Student: The target is ThiS, a thiamine biosynthesis protein from Gammaproteobacteria: MEISVNGEVMTVPADVTTVAALIDRLDIAHRKYFIIEKNREVVMKEDYATEPVRANDCFEIVHFVGGG

The starting binder is an antibody Fv: VH: EVQLVESGAEVKKPGSSVKVSCKASGGNFSRSSISWVRQAPGQGLEWMGRINVGIGLIRYAQKFQGRVTITADESTSTAYMELSSLRSEDTAVYYCARREKISPDSVKEYWGQGTTVTVSS VL: QSALTQPASVSGSLGQSVTISCTGTSSDVGLLGRVSWYQQHPGKAPNLMIYDNNRRSGVSNRFSGSKSGNTASLTISGLQAEDEADYYCSSFTSNSLDVFGGGTKLTVL

In silico complex, binder last:
Amino acid sequence: MEISVNGEVMTVPADVTTVAALIDRLDIAHRKYFIIEKNREVVMKEDYATEPVRANDCFEIVHFVGGG
Amino acid sequence: EVQLVESGAEVKKPGSSVKVSCKASGGNFSRSSISWVRQAPGQGLEWMGRINVGIGLIRYAQKFQGRVTITADESTSTAYMELSSLRSEDTAVYYCARREKISPDSVKEYWGQGTTVTVSS
Amino acid sequence: QSALTQPASVSGSLGQSVTISCTGTSSDVGLLGRVSWYQQHPGKAPNLMIYDNNRRSGVSNRFSGSKSGNTASLTISGLQAEDEADYYCSSFTSNSLDVFGGGTKLTVL
């Protein structure tokens, strides 16, 4: 299925059905300082395991780096 | 039984500032977003900004960038909107709106009663 | 950044249907847009009726939201006198900002 991440289209396997699974596939689960917006709304960290990923969803991942 | 109670009406002089409070009760304040929306007499709704309380993420409408400050105090479950450098066109009713997302397709949303701010000399 | 365009007014007779349109960009209304609808009676705060084409709990099934291309629509069937109000569409814009349409005054004849 196709989604958008930070303005770039990507194809993900059909078993990537939650934001948590997407985070694991993007290899960002180890990062401490990020915010995920799905379709321009914030997804709270405690909701990652249940928030669905659907075809054509648009994700913005904002990664903060300390100091700047 | 979720309620939002806004502070009382204000009369201000041009060039001053106003700070409107929005006291929330019920629900989970930290999971909420609070938006500020104003409505001038006889006019439509105008979005000013939003705070996602628990993470502290704040967004401002470009029109108000530099004049509006939105904050929240989780210990008192209260959001604030301060608008500076007031002018007559800022005369409006100022609403706070609290949104909690229940599911990807469903929200709870509650509005304060509105705070009338009048800017006159 | 983009305006949502609504007609200034619409009217309908008791028991009939009306549709209120909300036109924007593909980003604000089209494929990526998540459009909501609000009802506002005089002197009262707005009330969320439709969130992303889904009727809010407790809202009459006479109210429905739909979207085609870059136009979202609120349809009110079986018009009642209490439906006379102002109606606003809203959507998230780019950078997770919000915007309201200009509003539509519904008159029930």
């Amino acid at each position: 299925m196709e989604i958008s991440v930070n303005g770039e289209v990507m194809t993900v396997p059909a078993d990537v059905t939650t934001v948590a699974a997407l985070i694991d596939r993007l290899d960002i689960a180890h990062r401490k300082y990020f915010i995920i917006e799905k379709n321009r709304e914030v997804v709270m960290k405690e909701d990652y395991a249940t928030e669905p990923v659907r075809a054509n969803d648009c994700f913005e991942i904002v990664h903060f780096v300390g100091g700047g | 039984e979720v309620q939002l109670v806004e502070s009382g009406a204000e009369v201000k002089k041009p060039g001053s500032s106003v700070k409107v409070s929005c006291k929330a009760s019920g629900g989970n304040f930290s999971r909420s977003s609070i938006s500020w929306v104003r409505q001038a007499p006889g006019q439509g709704l105008e979005w000013m900004g939003r705070i996602n309380v628990g993470i502290g993420l704040i967004r401002y409408a470009q029109k108000f960038q530099g004049r509006v400050t939105i904050t929240a105090d989780e210990s008192t479950s209260t959001a604030y909107m301060e608008l500076s450098s007031l002018r007559s066109e800022d005369t409006a009713v100022y609403y706070c709106a609290r949104r909690e997302k229940i599911s990807p397709d469903s929200v709870k949303e509650y509005w304060g009663q509105g705070t009338t701010v009048t800017v006159s000399s | 950044q983009s305006a949502l365009t609504q007609p200034a007014s619409v009217s309908g007779s008791l028991g009939q249907s009306v549709t209120i349109s909300c036109t924007g960009t593909s980003s604000d209304v089209g494929l990526l847009g998540r459009v909501s609808w609000y009802q506002q009676h005089p002197g009262k705060a707005p009330n969320l009726m439709i969130y992303d084409n889904n009727r809010r709990s407790g809202v009459s099934n006479r109210f429905s939201g739909s979207k085609s291309g870059n136009t979202a629509s609120l349809t009110i069937s079986g018009l009642q006198a209490e439906d006379e109000a102002d109606y606003y569409c809203s959507s998230f814009t780019s950078n997770s900002l919000d915007v309201f349409g200009g509003g539509t005054k519904l008159t029930v004849l």

Where do they meet?

Tutor: Mainly along target residues 35 to 57, which offer acids (E37, E41, E46, D47, E51, D57), bases (K38, R40, R54) and a hydrophobic patch (I35, V42, M44). HC and LC mark the antibody's heavy and light chains, and unprefixed residues are the target's. Numbering is sequential along each chain. The structures and binding effects may be plausible, but all are computed, not measured.

Student: HC P104, in CDR-H3, rests against P52. What does HC P104R do?

Tutor: It ranks far worse than the start, which remains the current lead. No reliable pose emerges, so any reason is tentative: proline may shape the loop, and arginine may be unwelcome near K38 and R54.

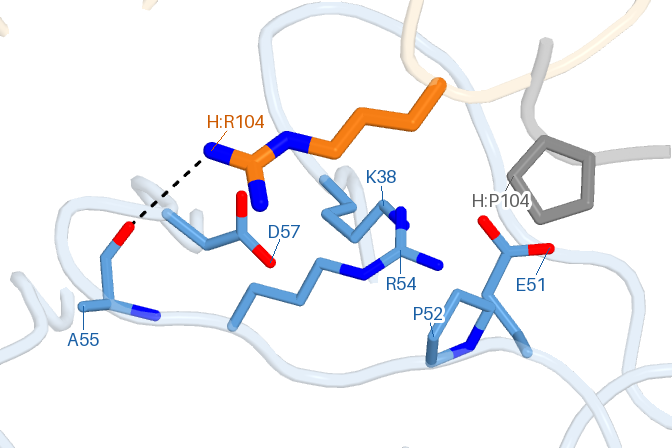
HC P104R, with the old side chain gray, the new one orange, and target residues including K38, P52 and R54 blue. Here and below, any dashes link polar atoms that lie close in one sampled model; a bond that most other predictions lack is treated as absent in the text.

Student: HC K101 forms salt bridges with E41 and E51, while LC L31 has no steady partner. How about HC K101R/LC L31R?

Tutor: That design comes out ahead in the prediction and becomes the current lead. HC R101 keeps the E51 bridge and lies against E41, though near the positive K38. LC R31 bridges to E2 and both touches and hydrogen-bonds to N56, while HC L57 gains contact with E37. Arginine's reach may suit this polar surface, but neither edit can be credited alone.

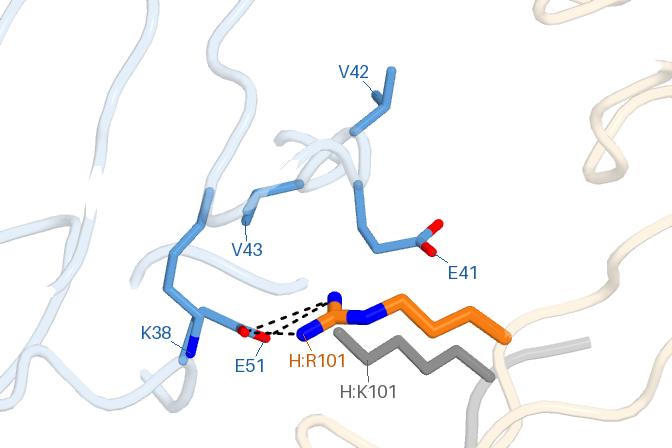
HC K101R beside K38, E41 and E51.

Student: In CDR-H1, HC R31 pairs with E46 and D47. What happens with HC R31D?

Tutor: It underperforms heavily in silico, and the antibody cannot be placed with confidence. An aspartate facing two acids is probably repelled.

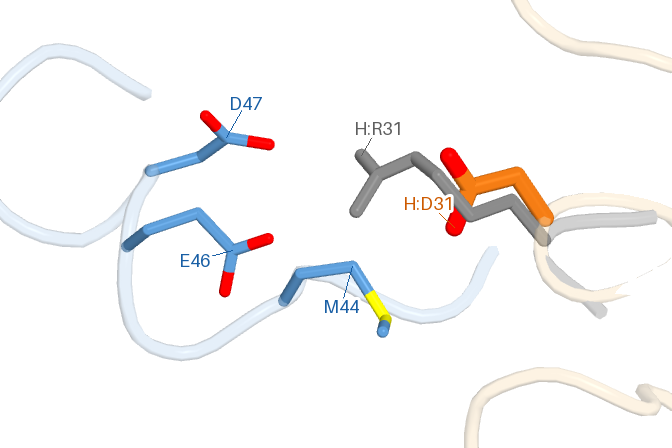
HC R31D laid onto the earlier design's pose, near M44, E46 and D47.

Student: HC R99 bridges to E41 but sits near the similarly charged R40. And HC R99D?

Tutor: By the score it is far inferior, with no dependable pose. Aspartate might complement R40, but repulsion from E41 and the missing bridge likely outweigh that.

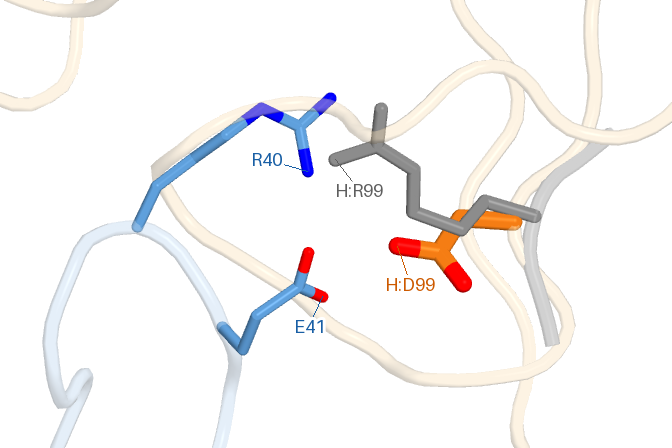
HC R99D laid onto the earlier design's pose, near R40 and E41.

Student: HC N52, in CDR-H2, touches V42. How does HC N52M fare?

Tutor: It falls far behind the current lead in the prediction. There is no trustworthy pose to explain why. Although V42 is hydrophobic, this position may need a polar or less extended side chain.

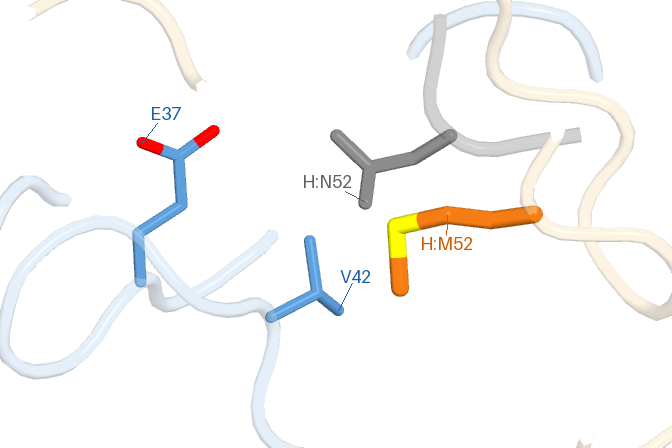
HC N52M beside E37 and V42.

Student: Nearby, HC I55 leans on I35 and V42. What about HC I55V?

Tutor: This design ranks far better and takes over as the current lead. Valine keeps both contacts and adds M44, while HC L57 reaches V62. Being one carbon smaller may let it settle more closely onto the hydrophobic patch.

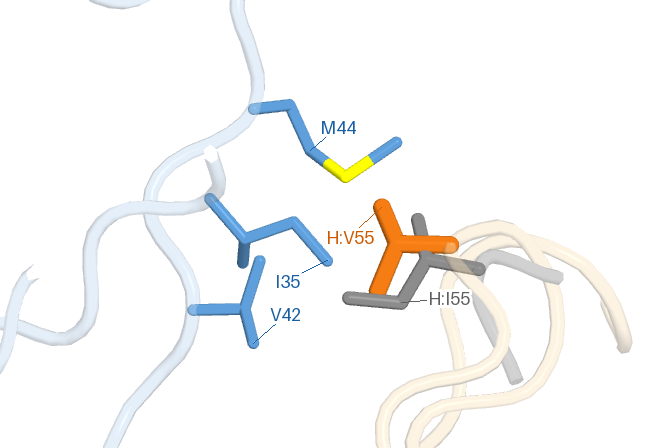
HC I55V with I35, V42 and M44.

Student: LC R34, in CDR-L1, touches N39, hydrogen-bonds to the N56 backbone and bridges to D57. What comes of LC R34K?

Tutor: It underperforms by a wide margin in silico. Lysine retains only the N39 contact, and LC L32 leaves N56, although HC R101 gains a bridge to E41. Charge alone seems insufficient here: arginine's broad guanidinium group can serve several partners at once.

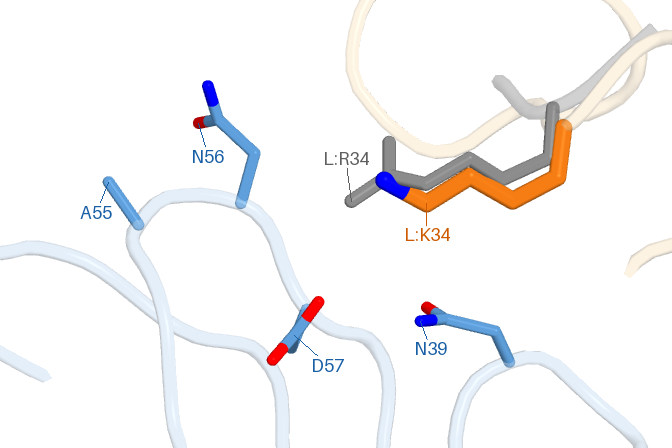
LC R34K near N39, N56 and D57.

Student: HC N52 still touches V42, and HC S106 has no lasting target contact. What does HC N52H/S106T give?

Tutor: It is superior by the score, so both edits join the current lead. HC H52 meets both V42 and M44, while HC T106 stays off the target. LC D52 gains a bridge to R40, and a like-charge approach between HC R50 and R40 disappears, as does LC L32's contact with N56. The compact, polar ring may cover the patch better, though threonine could contribute indirectly.

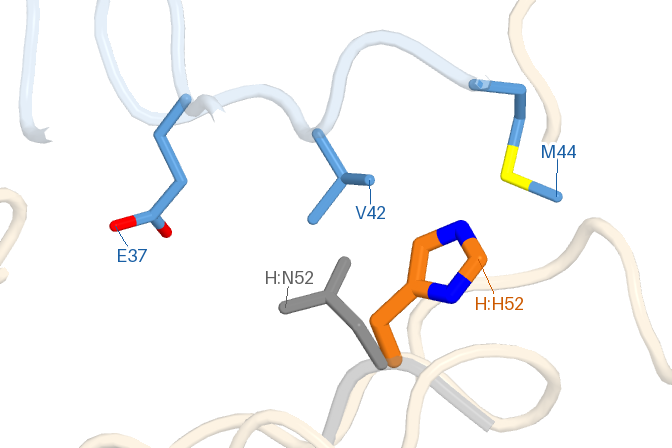
HC N52H with E37, V42 and M44.

Student: HC R59 bridges to E37, and LC F92, in CDR-L3, lies against N39, R40 and C58. How does HC R59N/LC F92S compare?

Tutor: It ranks much worse. HC N59 has no steady partner, and HC R50 also loses E37 and R40. LC S92 touches R40 and makes a backbone hydrogen bond to it, but gives up N39 and C58. Lost charge pairing, lost aromatic packing or both could be responsible.

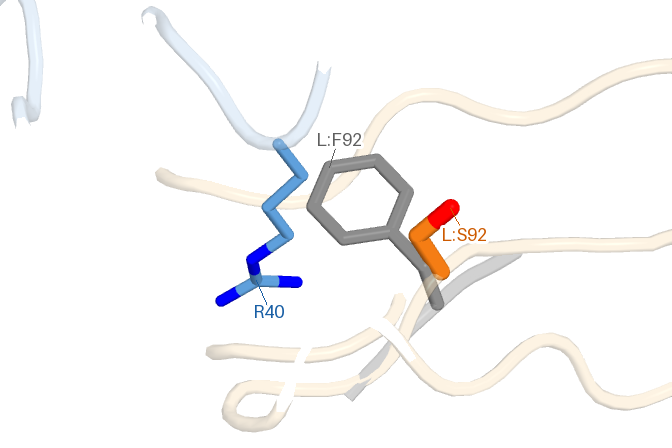
LC F92S beside R40, with the old binder laid onto the new pose.

Student: HC H52 covers V42 and M44, and HC P104 now touches E51 and P52. What about HC H52R/P104G?

Tutor: The prediction puts it far behind. HC R52 keeps V42, bridges to E37 and hydrogen-bonds to the R40 backbone, but HC R50 and HC R59 both lose their E37 bridges. HC G104 makes no stable contact. Arginine may merely displace existing partners, and glycine may loosen CDR-H3; their effects cannot be separated.

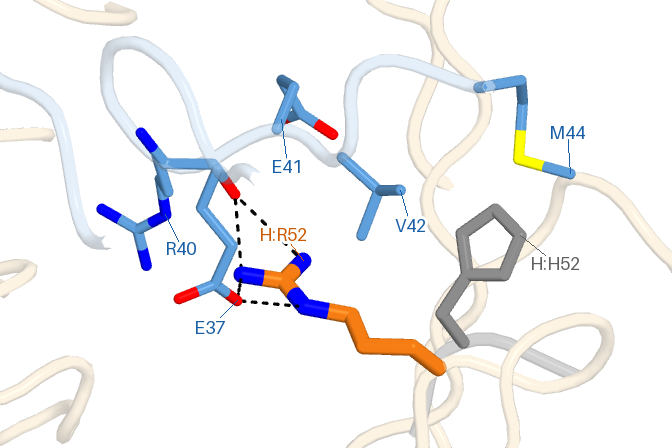
HC H52R among E37, R40, V42 and M44.

Student: HC D105 pairs with R54, and LC F92 contacts N39, R40 and C58. Where does HC D105A/LC F92Y land?

Tutor: It is greatly inferior by the score. The R54 bridge goes, LC Y92 keeps only R40, and HC H52 and HC V55 slip off M44, despite some new contacts elsewhere. Alanine cannot pair with a charge, and tyrosine's hydroxyl may not fit, so either edit could be costly.

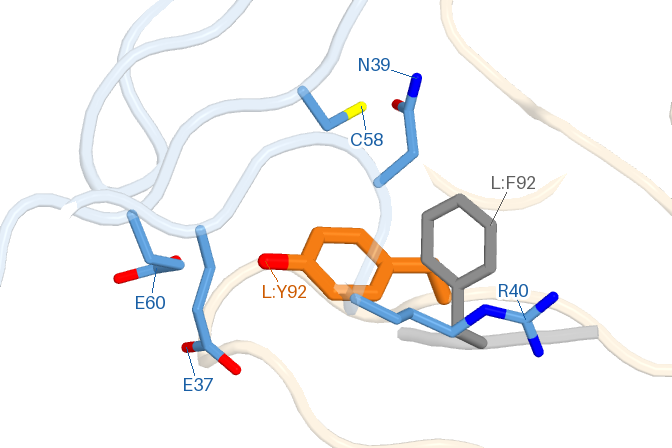
LC F92Y near N39, R40, C58 and E60.

Student: HC R99 still bridges to E41 beside R40. What happens with HC R99P?

Tutor: That ranks worse than the current lead. Proline has no steady target contact, HC R101 loses E41, and HC P104 loses E51. As with aspartate here, the missing bridge probably matters, and proline may also reshape the loop.

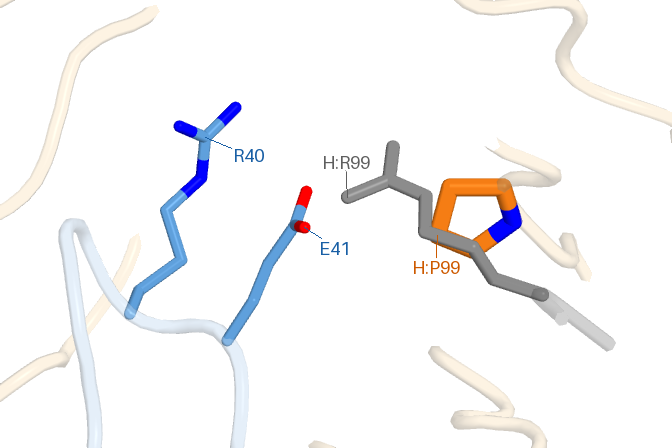
HC R99P beside R40 and E41.

Student: HC R101 touches E41 and bridges to E51 near K38, while framework residue LC Y51 hydrogen-bonds to E41. And HC R101N/LC Y51G?

Tutor: The pair underperforms in silico. HC N101 only grazes E41, LC G51 has no lasting contact, and HC P104 parts from E51. Leaving these acids with fewer partners is the likely cost, though each edit's share is unknown.

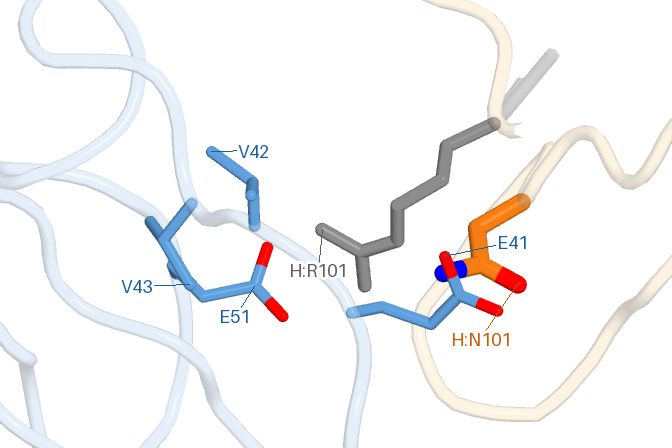
HC R101N near E41, V43 and E51.

Student: Returning to HC R31 and its bridges to E46 and D47, what does HC R31I do?

Tutor: It ranks about level, so the current lead stays. Isoleucine makes no steady contact, suggesting that those bridges add little, perhaps because water competes for the charges. Aspartate's penalty here therefore probably reflects repulsion more than lost pairing.

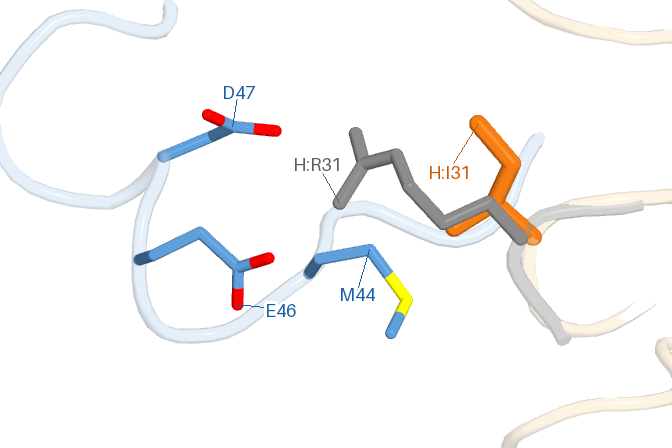
HC R31I beside M44, E46 and D47.

Student: LC L32 has no stable target contact in the current lead. How about LC L32F?

Tutor: The prediction is roughly a tie, and the edit is not kept. Phenylalanine reaches I3, S4, V9 and N56, and LC R31 regains a bridge to E2. The contacts do not explain why no benefit follows.

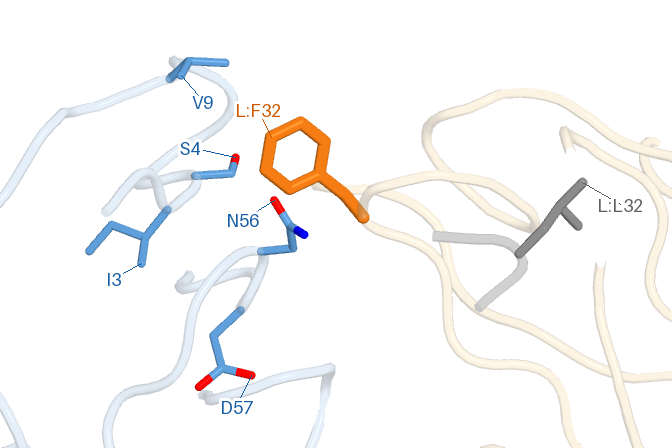
LC L32F near I3, S4, V9 and N56, with the old binder laid onto the new pose.

Student: Which design is best overall?

Tutor: The one carrying HC N52H/I55V/K101R/S106T and LC L31R, which ranks far better than the start and has a confidently predicted interface: VH: EVQLVESGAEVKKPGSSVKVSCKASGGNFSRSSISWVRQAPGQGLEWMGRIHVGVGLIRYAQKFQGRVTITADESTSTAYMELSSLRSEDTAVYYCARRERISPDTVKEYWGQGTTVTVSS VL: QSALTQPASVSGSLGQSVTISCTGTSSDVGRLGRVSWYQQHPGKAPNLMIYDNNRRSGVSNRFSGSKSGNTASLTISGLQAEDEADYYCSSFTSNSLDVFGGGTKLTVL

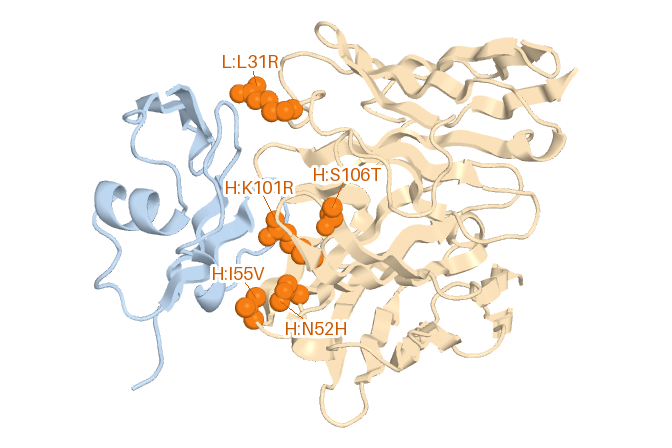
The whole final complex, with the target pale blue, the binder pale orange, and side chains that differ from the start as orange spheres.

Student: So what does this target want from a binder?

Tutor: The predictions favor compact side chains over I35, V42 and M44. Valine at HC 55 is the clearest case, being a single edit, with HC H52 and HC L57 alongside it.

Around that patch they favor matched charges: HC R50 and HC R59 for E37, HC R99 for E41, HC R101 for E51, HC D105 for R54, LC D52 for R40, and specifically arginine at LC 34 for D57. They also favor keeping HC P104 against P52, LC F92 against R40 and LC Y51 bonded to E41. Several of these preferences rest only on paired edits or modelled contacts.

They disfavor acids at HC 31 or HC 99, proline at HC 99, lysine at LC 34, arginine at HC 104, and probably long, flexible side chains at HC 52. HC 31 tolerates isoleucine, and extra bulk at LC 32 brings no predicted gain.